The target was a group-specific protein from Bacillaceae, with this sequence: MKFYVASSFKNIPMVRAVTESLRAAGHRLTYDWTQNERASTAKDLERIGQDEKRAILEADVVIVLLPGGKGTHVELGIALAWEKSIYLYSKVPLSLNDSTTFYHLPEIRHITGGLDEFLLLINNHYTYQEASYEQH

The starting design was a 79-residue minibinder: GKKEAYEDLLEAKKKAAILLKKTGGKDPELKKMYKFIKDAIKNANKMSKDDMEDAVDEAYEFIYRFRAPNGASFEFLLQ

In silico complex, binder last:
Amino acid sequence: MKFYVASSFKNIPMVRAVTESLRAAGHRLTYDWTQNERASTAKDLERIGQDEKRAILEADVVIVLLPGGKGTHVELGIALAWEKSIYLYSKVPLSLNDSTTFYHLPEIRHITGGLDEFLLLINNHYTYQEASYEQH
Amino acid sequence: GKKEAYEDLLEAKKKAAILLKKTGGKDPELKKMYKFIKDAIKNANKMSKDDMEDAVDEAYEFIYRFRAPNGASFEFLLQ
């Protein structure tokens, strides 16, 4: 399956760990924003925003790793509007102070706990597309 | 919460200080970012939770996207 990962900048190590685990399972990341350089012009910001928007549209699943930042919530909103499959992951249960109304929409799958368990759950729900493998 | 954001600012300050030391202390954008983090820590009791979280996000964006003039990344410099 194709996936997009949204999170805060402090979570970049976790985003990369999730990305590598899912890629090792044969899934495809639609856009790696963790490799972007700082934007210095409005034109660069426009290009990055278009790439992120396109990557969310292309994804089969959007994975939100909490805690998020302002950009994460924009991406969640885009994913909700395009009716993407959404996983909202946190290591610990969310308090009301750390929640927004959109986190509680019934179309969002909430996962709390260990990251390895979360990745196992994702891999159990998704497999390679039904296609011929090179092994044949 | 606001306590978690404060702790994140302290860690970001530590990372920025390491980057300054390893790049010779002269990079103007890194010096500006280090001052930004220090000021946010100093003024934390006057900041809203949202303002503190914004400061954390801006600091980590800068740190994790930093490139030294020779092209060295934060990952290389912070190891």

The site centred on the target's Phe9, Lys10, Ile12 and Pro13, with Arg16 nearby, and took in the stretch from Gln35 to Arg38 as well as Lys70 and Asp98. The binder's third helix supplied most of the contacts, laying Tyr60 and Tyr64 against Phe9 and Lys10, while salt bridges lined the edges. All structures and binding effects here were computed, and none was measured in an experiment.

## Step 1: Position 65

Arg65Gln, in the binder's third helix, was predicted to improve binding. The arginine had lain against the target's Phe9, Asn36 and Arg38, hydrogen bonding to the backbone of Trp33 and Asn36. Glutamine settled against Glu37 and Arg38 instead, with a backbone-to-backbone hydrogen bond to the latter. The binder's Arg67 also gained a salt bridge to Glu37, though Asp57 and Tyr64 lost some packing. Removing a positive charge beside the target's Arg38 may have helped. This became the running best.

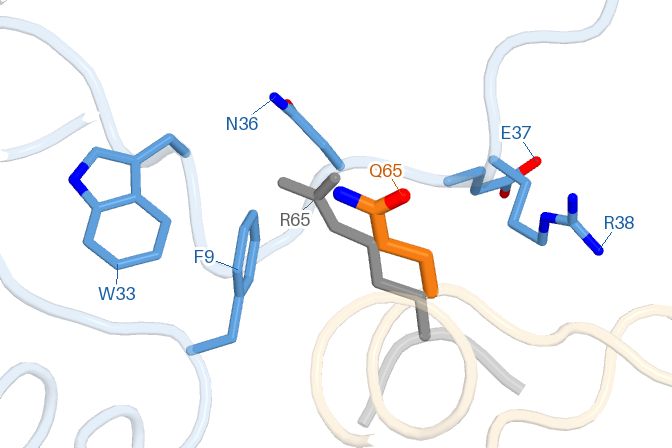
Arg65Gln near the target's Phe9, Glu37 and Arg38, with the old side chain in gray, the new one in orange and target residues in blue. Here and below, any dashes link polar atoms that lie close in one sampled model; the text goes by what most predictions agree on, which may be fewer bonds.

## Step 2: Positions 56, 61, 65 and 67

Val56Tyr, Glu61Trp, Gln65Lys and Arg67Gly together made the design far less likely to bind, by the model. The variant could not be placed reliably, so its contacts were unknown. It added bulk beside the target's Phe9 and Lys10, restored a positive charge near Arg38 and removed the side chain that had paired with Glu37. Any of these could have mattered, and none was kept.

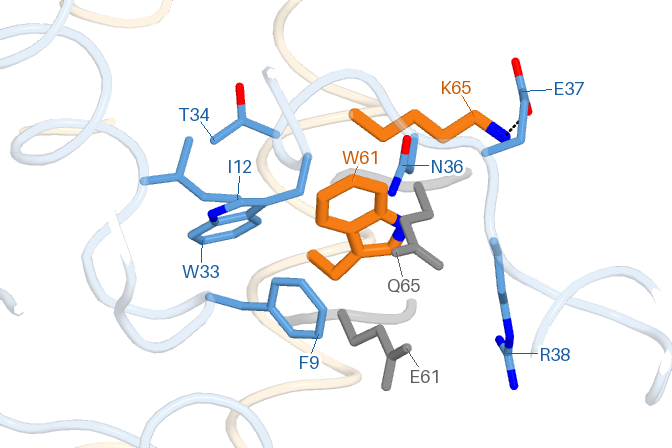
Glu61Trp and Gln65Lys, with the target's Phe9, Glu37 and Arg38.

## Step 3: Positions 57 and 61

Asp57Glu and Glu61Lys, both in the third helix, were predicted to stabilize the complex. Glu57 retained the hydrogen bond to the target's Phe9 backbone and added packing against Ser8 and Phe9, plausibly thanks to its extra methylene. Lys61 rested on Phe9 as the glutamate had, while the binder's Glu4 lost a salt bridge to Lys10. Neither change could be credited alone, and both were carried forward.

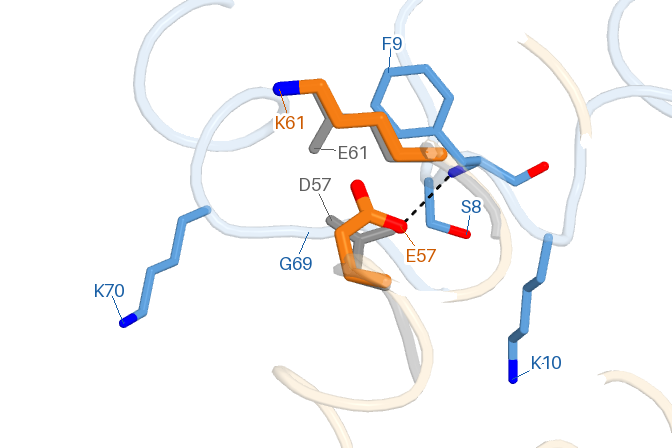
Asp57Glu and Glu61Lys beside the target's Ser8, Phe9 and Lys10.

## Step 4: Position 51

Asp51Glu left predicted binding about the same. Although it sat in the third helix, neither acid made lasting contact with the target, so the extra length apparently had nothing to reach. Asp51 stayed.

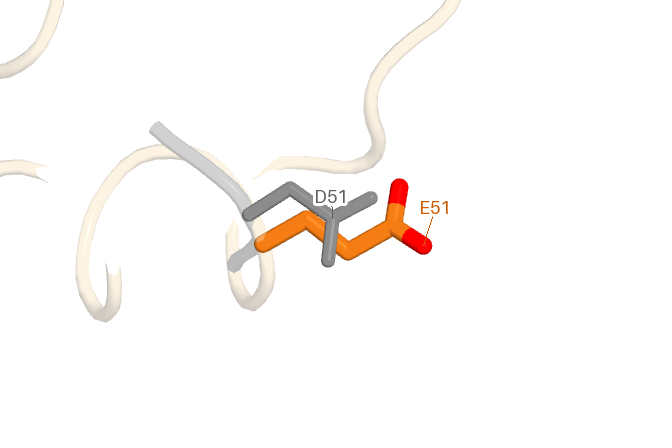
Asp51Glu, with no target residue close enough to draw.

## Step 5: Position 72

With Ala72Glu, the design was about as likely to bind as before, by the model. This binder loop position stayed off the interface with either side chain, and the change was not adopted.

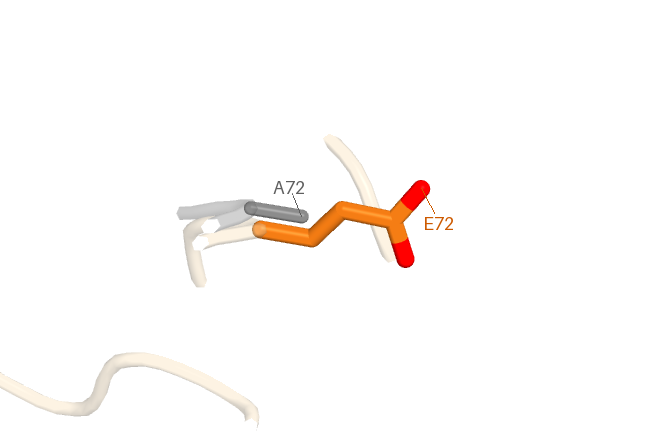
Ala72Glu, with no target residue near enough to show.

## Step 6: Positions 60 and 75

Tyr60Phe with Glu75Arg was predicted to impair binding. Phe60 covered the target's Phe9 and Lys10 as tyrosine had. In the fourth helix, however, a salt bridge to the target's Arg16 gave way to two neighbouring positive charges. Arg75 found hydrogen bonds along Thr34 to Asn36, but the binder's Gln65 and Arg67 lost theirs to the target backbone. Repulsion was a plausible cause, though the missing tyrosine hydroxyl could also have contributed. The running best stood.

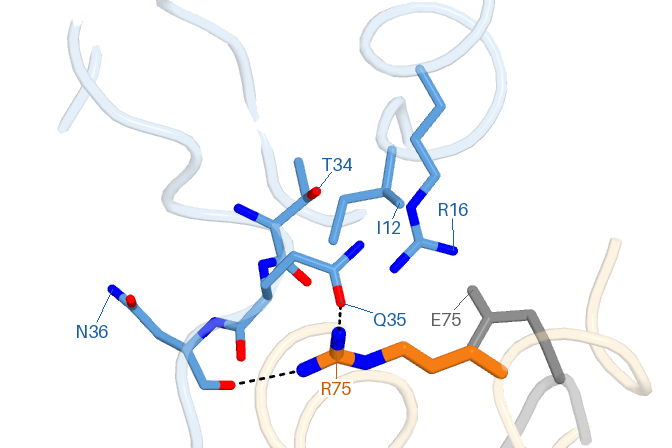
Glu75Arg near the target's Arg16, Thr34, Gln35 and Asn36.

## Step 7: Positions 8, 54, 57 and 64

The combination of Asp8Val, Asp54Glu, Glu57Gln and Tyr64Phe was predicted to destabilize the complex severely. No trustworthy binding arrangement emerged. In the running best, Asp8 and Asp54 had paired with the target's Lys10 and Lys70, Glu57 had held the Phe9 backbone, and Tyr64 had touched Ile12 and Pro13. Losing acidic groups near a lysine-bearing surface may have hurt, but the effects could not be separated. The set was dropped.

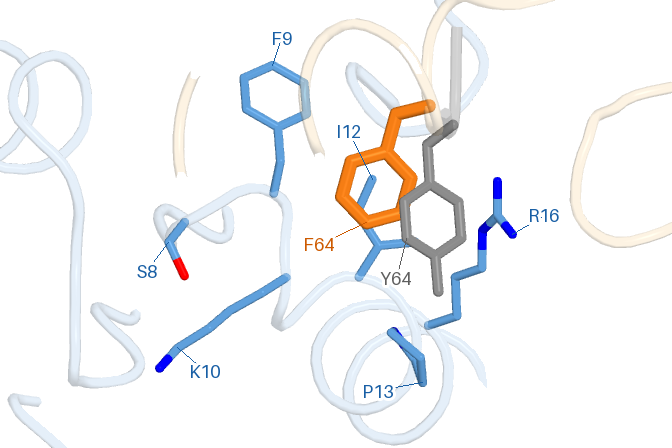
Tyr64Phe, with the variant laid onto the earlier design's pose, near the target's Phe9, Ile12 and Pro13.

## Step 8: Positions 64 and 65

Binding was predicted to suffer greatly from Tyr64Gly plus Gln65Trp. Glycine only grazed the target where the tyrosine ring had pressed on Ile12 and Pro13. Trp65 spread across Phe9, Asn36 to Arg38 and Ile48, yet salt bridges from the binder's Lys49 to Asp98 and from Arg67 to Glu37 disappeared. Broader contact at one position seemingly could not repay those losses, and glycine may also have loosened the helix. Neither change survived.

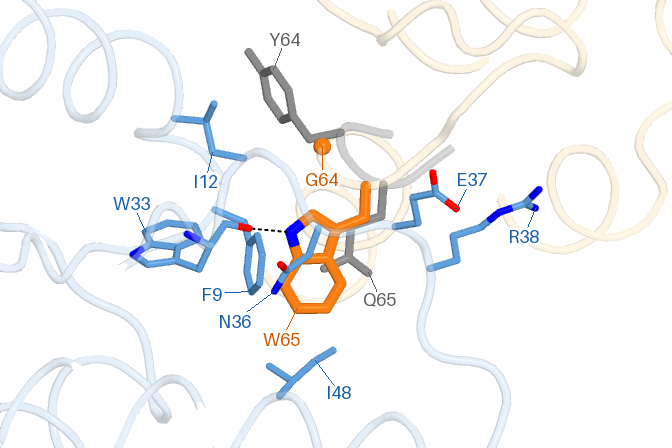
Gln65Trp and Tyr64Gly, with the target's Phe9, Ile12, Glu37, Arg38 and Ile48.

## Step 9: Positions 1, 5, 26 and 76

Gly1Ser, Ala5Asn, Lys26Val and Phe76Gln made the design more likely to bind, by the model. None of these binder positions touched the target consistently, before or after, so the contacts did not explain the gain. All four entered the running best.

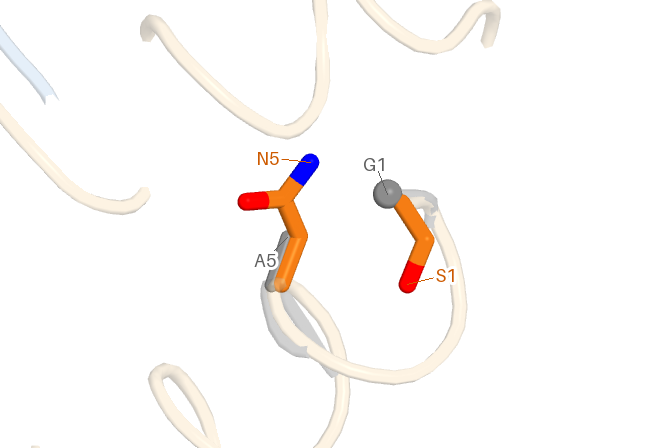
Gly1Ser and Ala5Asn, with no target residue within drawing range.

## Step 10: Position 65

On its own, Gln65Gly was predicted to impair binding. The backbone hydrogen bond to the target's Arg38 persisted, but the packing against Glu37 and Arg38 vanished. This suggested that the glutamine side chain mattered in itself, through that packing or by supporting the helix better than glycine. Gln65 remained.

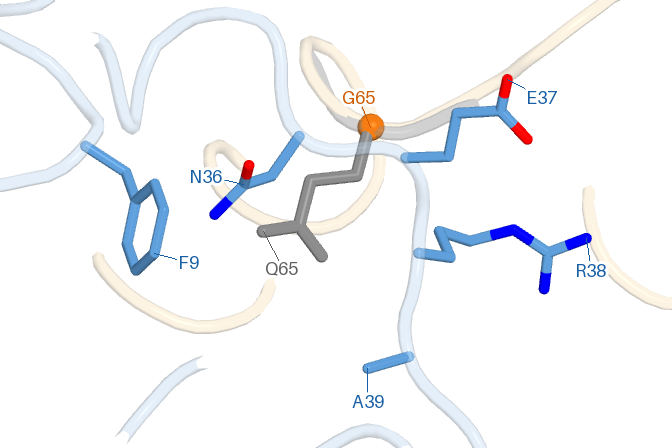
Gln65Gly beside the target's Asn36, Glu37 and Arg38.

## Step 11: Position 75

The model predicted that Glu75Trp would stabilize the complex. The salt bridge to the target's Arg16 was traded for packing against both Ile12 and Arg16, and the binder's Tyr64 regained contact with Phe9 and Lys10. An indole can cover a hydrophobic side chain while lying along an arginine, which probably offered more than an exposed charge pair. Trp75 was carried forward.

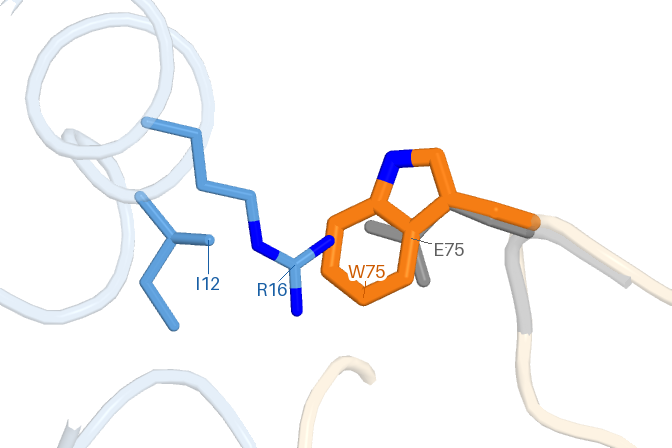
Glu75Trp with the target's Ile12 and Arg16.

## Step 12: Positions 26, 60, 65 and 75

Val26Lys, Tyr60Phe, Gln65Gly and Trp75Asp left the design less likely to bind, by the model. Lys26 remained off the interface and Phe60 kept the tyrosine's contacts. Gly65 offered only a backbone hydrogen bond, and Asp75 exchanged packing for a salt bridge to the target's Arg16. The binder's Val56 gained contact with Lys10, but Tyr64 slipped off Phe9 and Lys10, and Arg67 lost its bridge to Glu37. The result fitted the earlier single changes at 65 and 75, and the running best held.

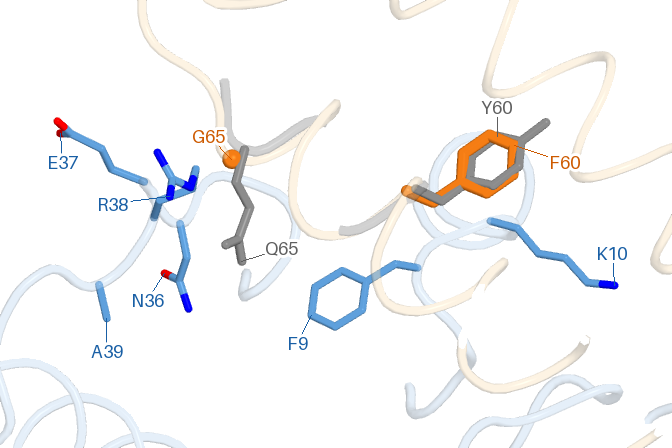
Gln65Gly and Tyr60Phe, with the target's Phe9, Lys10, Glu37 and Arg38.

## Step 13: Positions 8, 60, 67 and 75

Together, Asp8Ser, Tyr60Phe, Arg67Tyr and Trp75Tyr were predicted to impair binding sharply. Both new rings at 60 and 75 preserved their packing, and Tyr75 even reached the target's Pro13. Ser8, though, made only a hydrogen bond to Lys10 in place of a salt bridge, and Tyr67 lost the arginine's hold on Gln35 and Glu37. The binder's Gln65 also left Glu37, and Glu4 approached the like-charged Asp98. The lost charge pairs seemed the likeliest explanation, and nothing was retained.

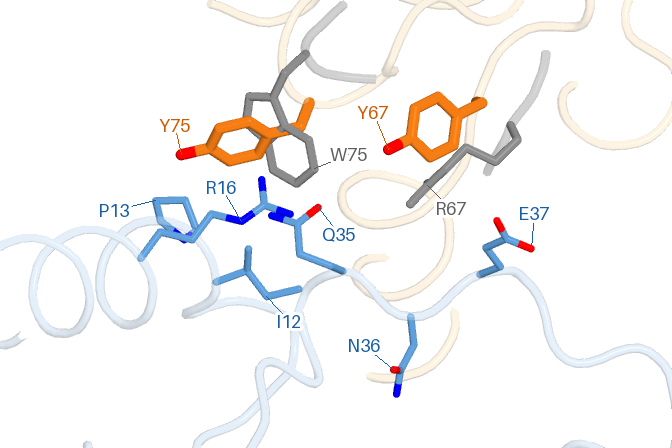
Trp75Tyr and Arg67Tyr near the target's Ile12, Pro13, Arg16, Gln35 and Glu37.

## Step 14: Positions 64 and 67

Tyr64Phe paired with Arg67Lys was predicted to destabilize the complex. Phe64 touched the same target residues as tyrosine. Lys67 kept the positive charge but lost both the Glu37 salt bridge and the hydrogen bond to the Gln35 backbone. Arginine's longer reach and broad guanidinium group may have been needed, although this pair did not isolate that effect. Both were discarded.

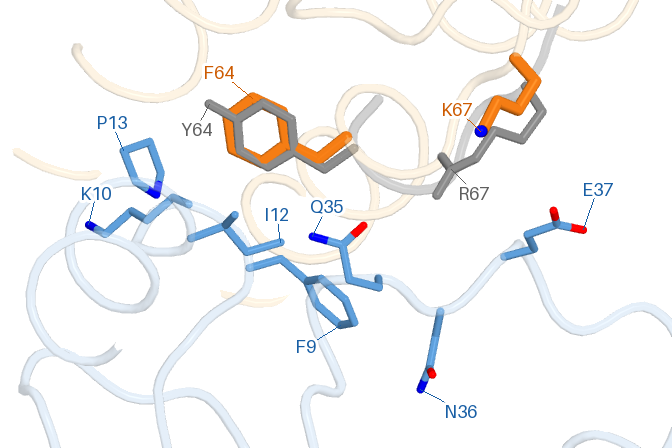
Tyr64Phe and Arg67Lys, with the target's Phe9, Pro13, Gln35 and Glu37.

## Step 15: Position 56

Val56Thr made little difference to predicted binding. These similarly shaped side chains only brushed the target's Lys10 from the third helix, so a hydroxyl apparently added nothing. Val56 was kept.

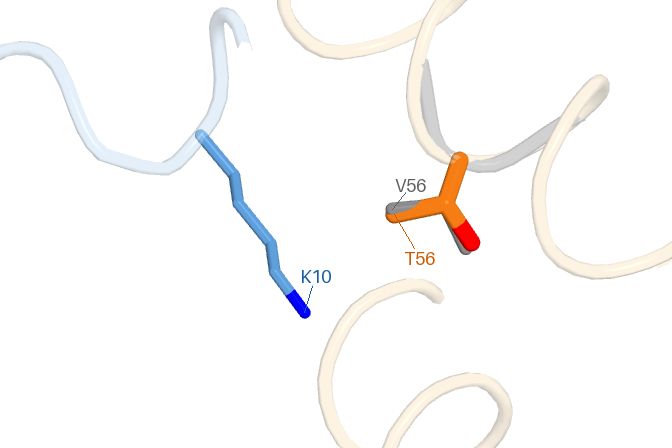
Val56Thr next to the target's Lys10.

## Step 16: Positions 4, 65, 67 and 75

By the model, a design with Glu4Phe, Gln65Ile, Arg67Leu and Trp75Asn was much less likely to bind. The binder shifted on the target, with Ile65 lying against Phe9, Ile12 and Thr34 rather than Glu37 and Arg38. Leu67 and Asn75 lost their hold, and position 4 still had none. The binder's Lys49 also parted from Asp98, and Tyr64 from Phe9. Removing several anchors at once probably allowed the slide, and the variant was set aside.

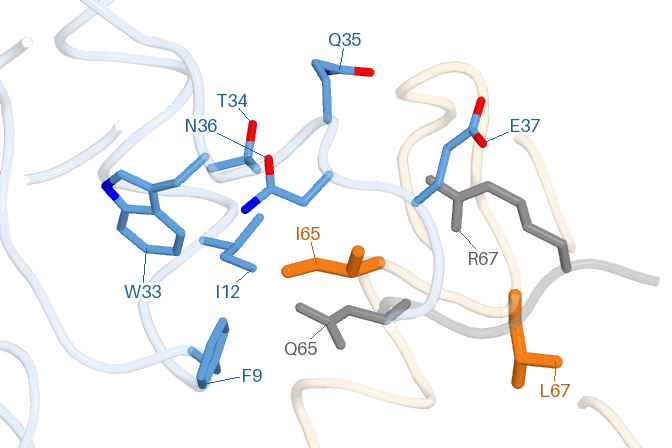
Gln65Ile and Arg67Leu, with the target's Phe9, Ile12, Thr34 and Glu37.

## Step 17: Position 64

Tyr64Trp was predicted to impair binding. Tryptophan still packed against the target's Phe9, Ile12 and Pro13 and added a hydrogen bond to the Phe9 backbone, but it lost Lys10. The larger ring system may have fitted this patch less closely. Tyr64 stayed.

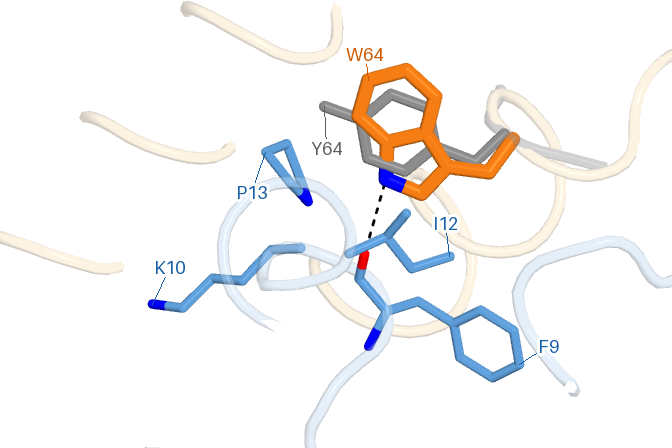
Tyr64Trp among the target's Phe9, Lys10, Ile12 and Pro13.

## What this target wants

The overall best came from step 11 and carried the changes from steps 1, 3, 9 and 11. It had a confidently modelled interface and was predicted to bind far better than the start.

Its sequence was: SKKENYEDLLEAKKKAAILLKKTGGVDPELKKMYKFIKDAIKNANKMSKDDMEDAVEEAYKFIYQFRAPNGASFWQLLQ

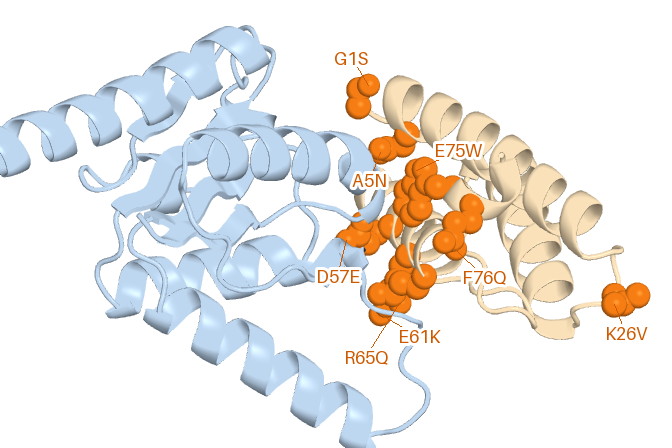
The whole final complex, with the target in pale blue, the binder in pale orange and side chains that differ from the start as orange spheres.

The predictions favored an aromatic centre, with the binder's Tyr60 and Tyr64 over the target's Phe9 and Lys10, and Tyr64 extending to Ile12 and Pro13. Tyrosine beat tryptophan at 64. Phenylalanine at either position appeared only in losing combinations, so its own effect remained uncertain. Glu57 and Lys61, favored as a pair, also leaned on Phe9, while Phe62 rested on Arg38. At 75, tryptophan covering Ile12 and Arg16 was preferred to glutamate, and at 65, neutral glutamine against Glu37 and Arg38 outdid both arginine and glycine.

Around that centre, the favored design paired Arg67 with the target's Glu37, Asp8 with Lys10, Asp54 with Lys70 and Lys49 with Asp98. Every variant that replaced Arg67 or Asp8 fared worse, though always with other changes present. The predictions argued against breaking those pairs, putting glycine at 64 or 65, or placing positive charge beside the target's Arg16 or Arg38.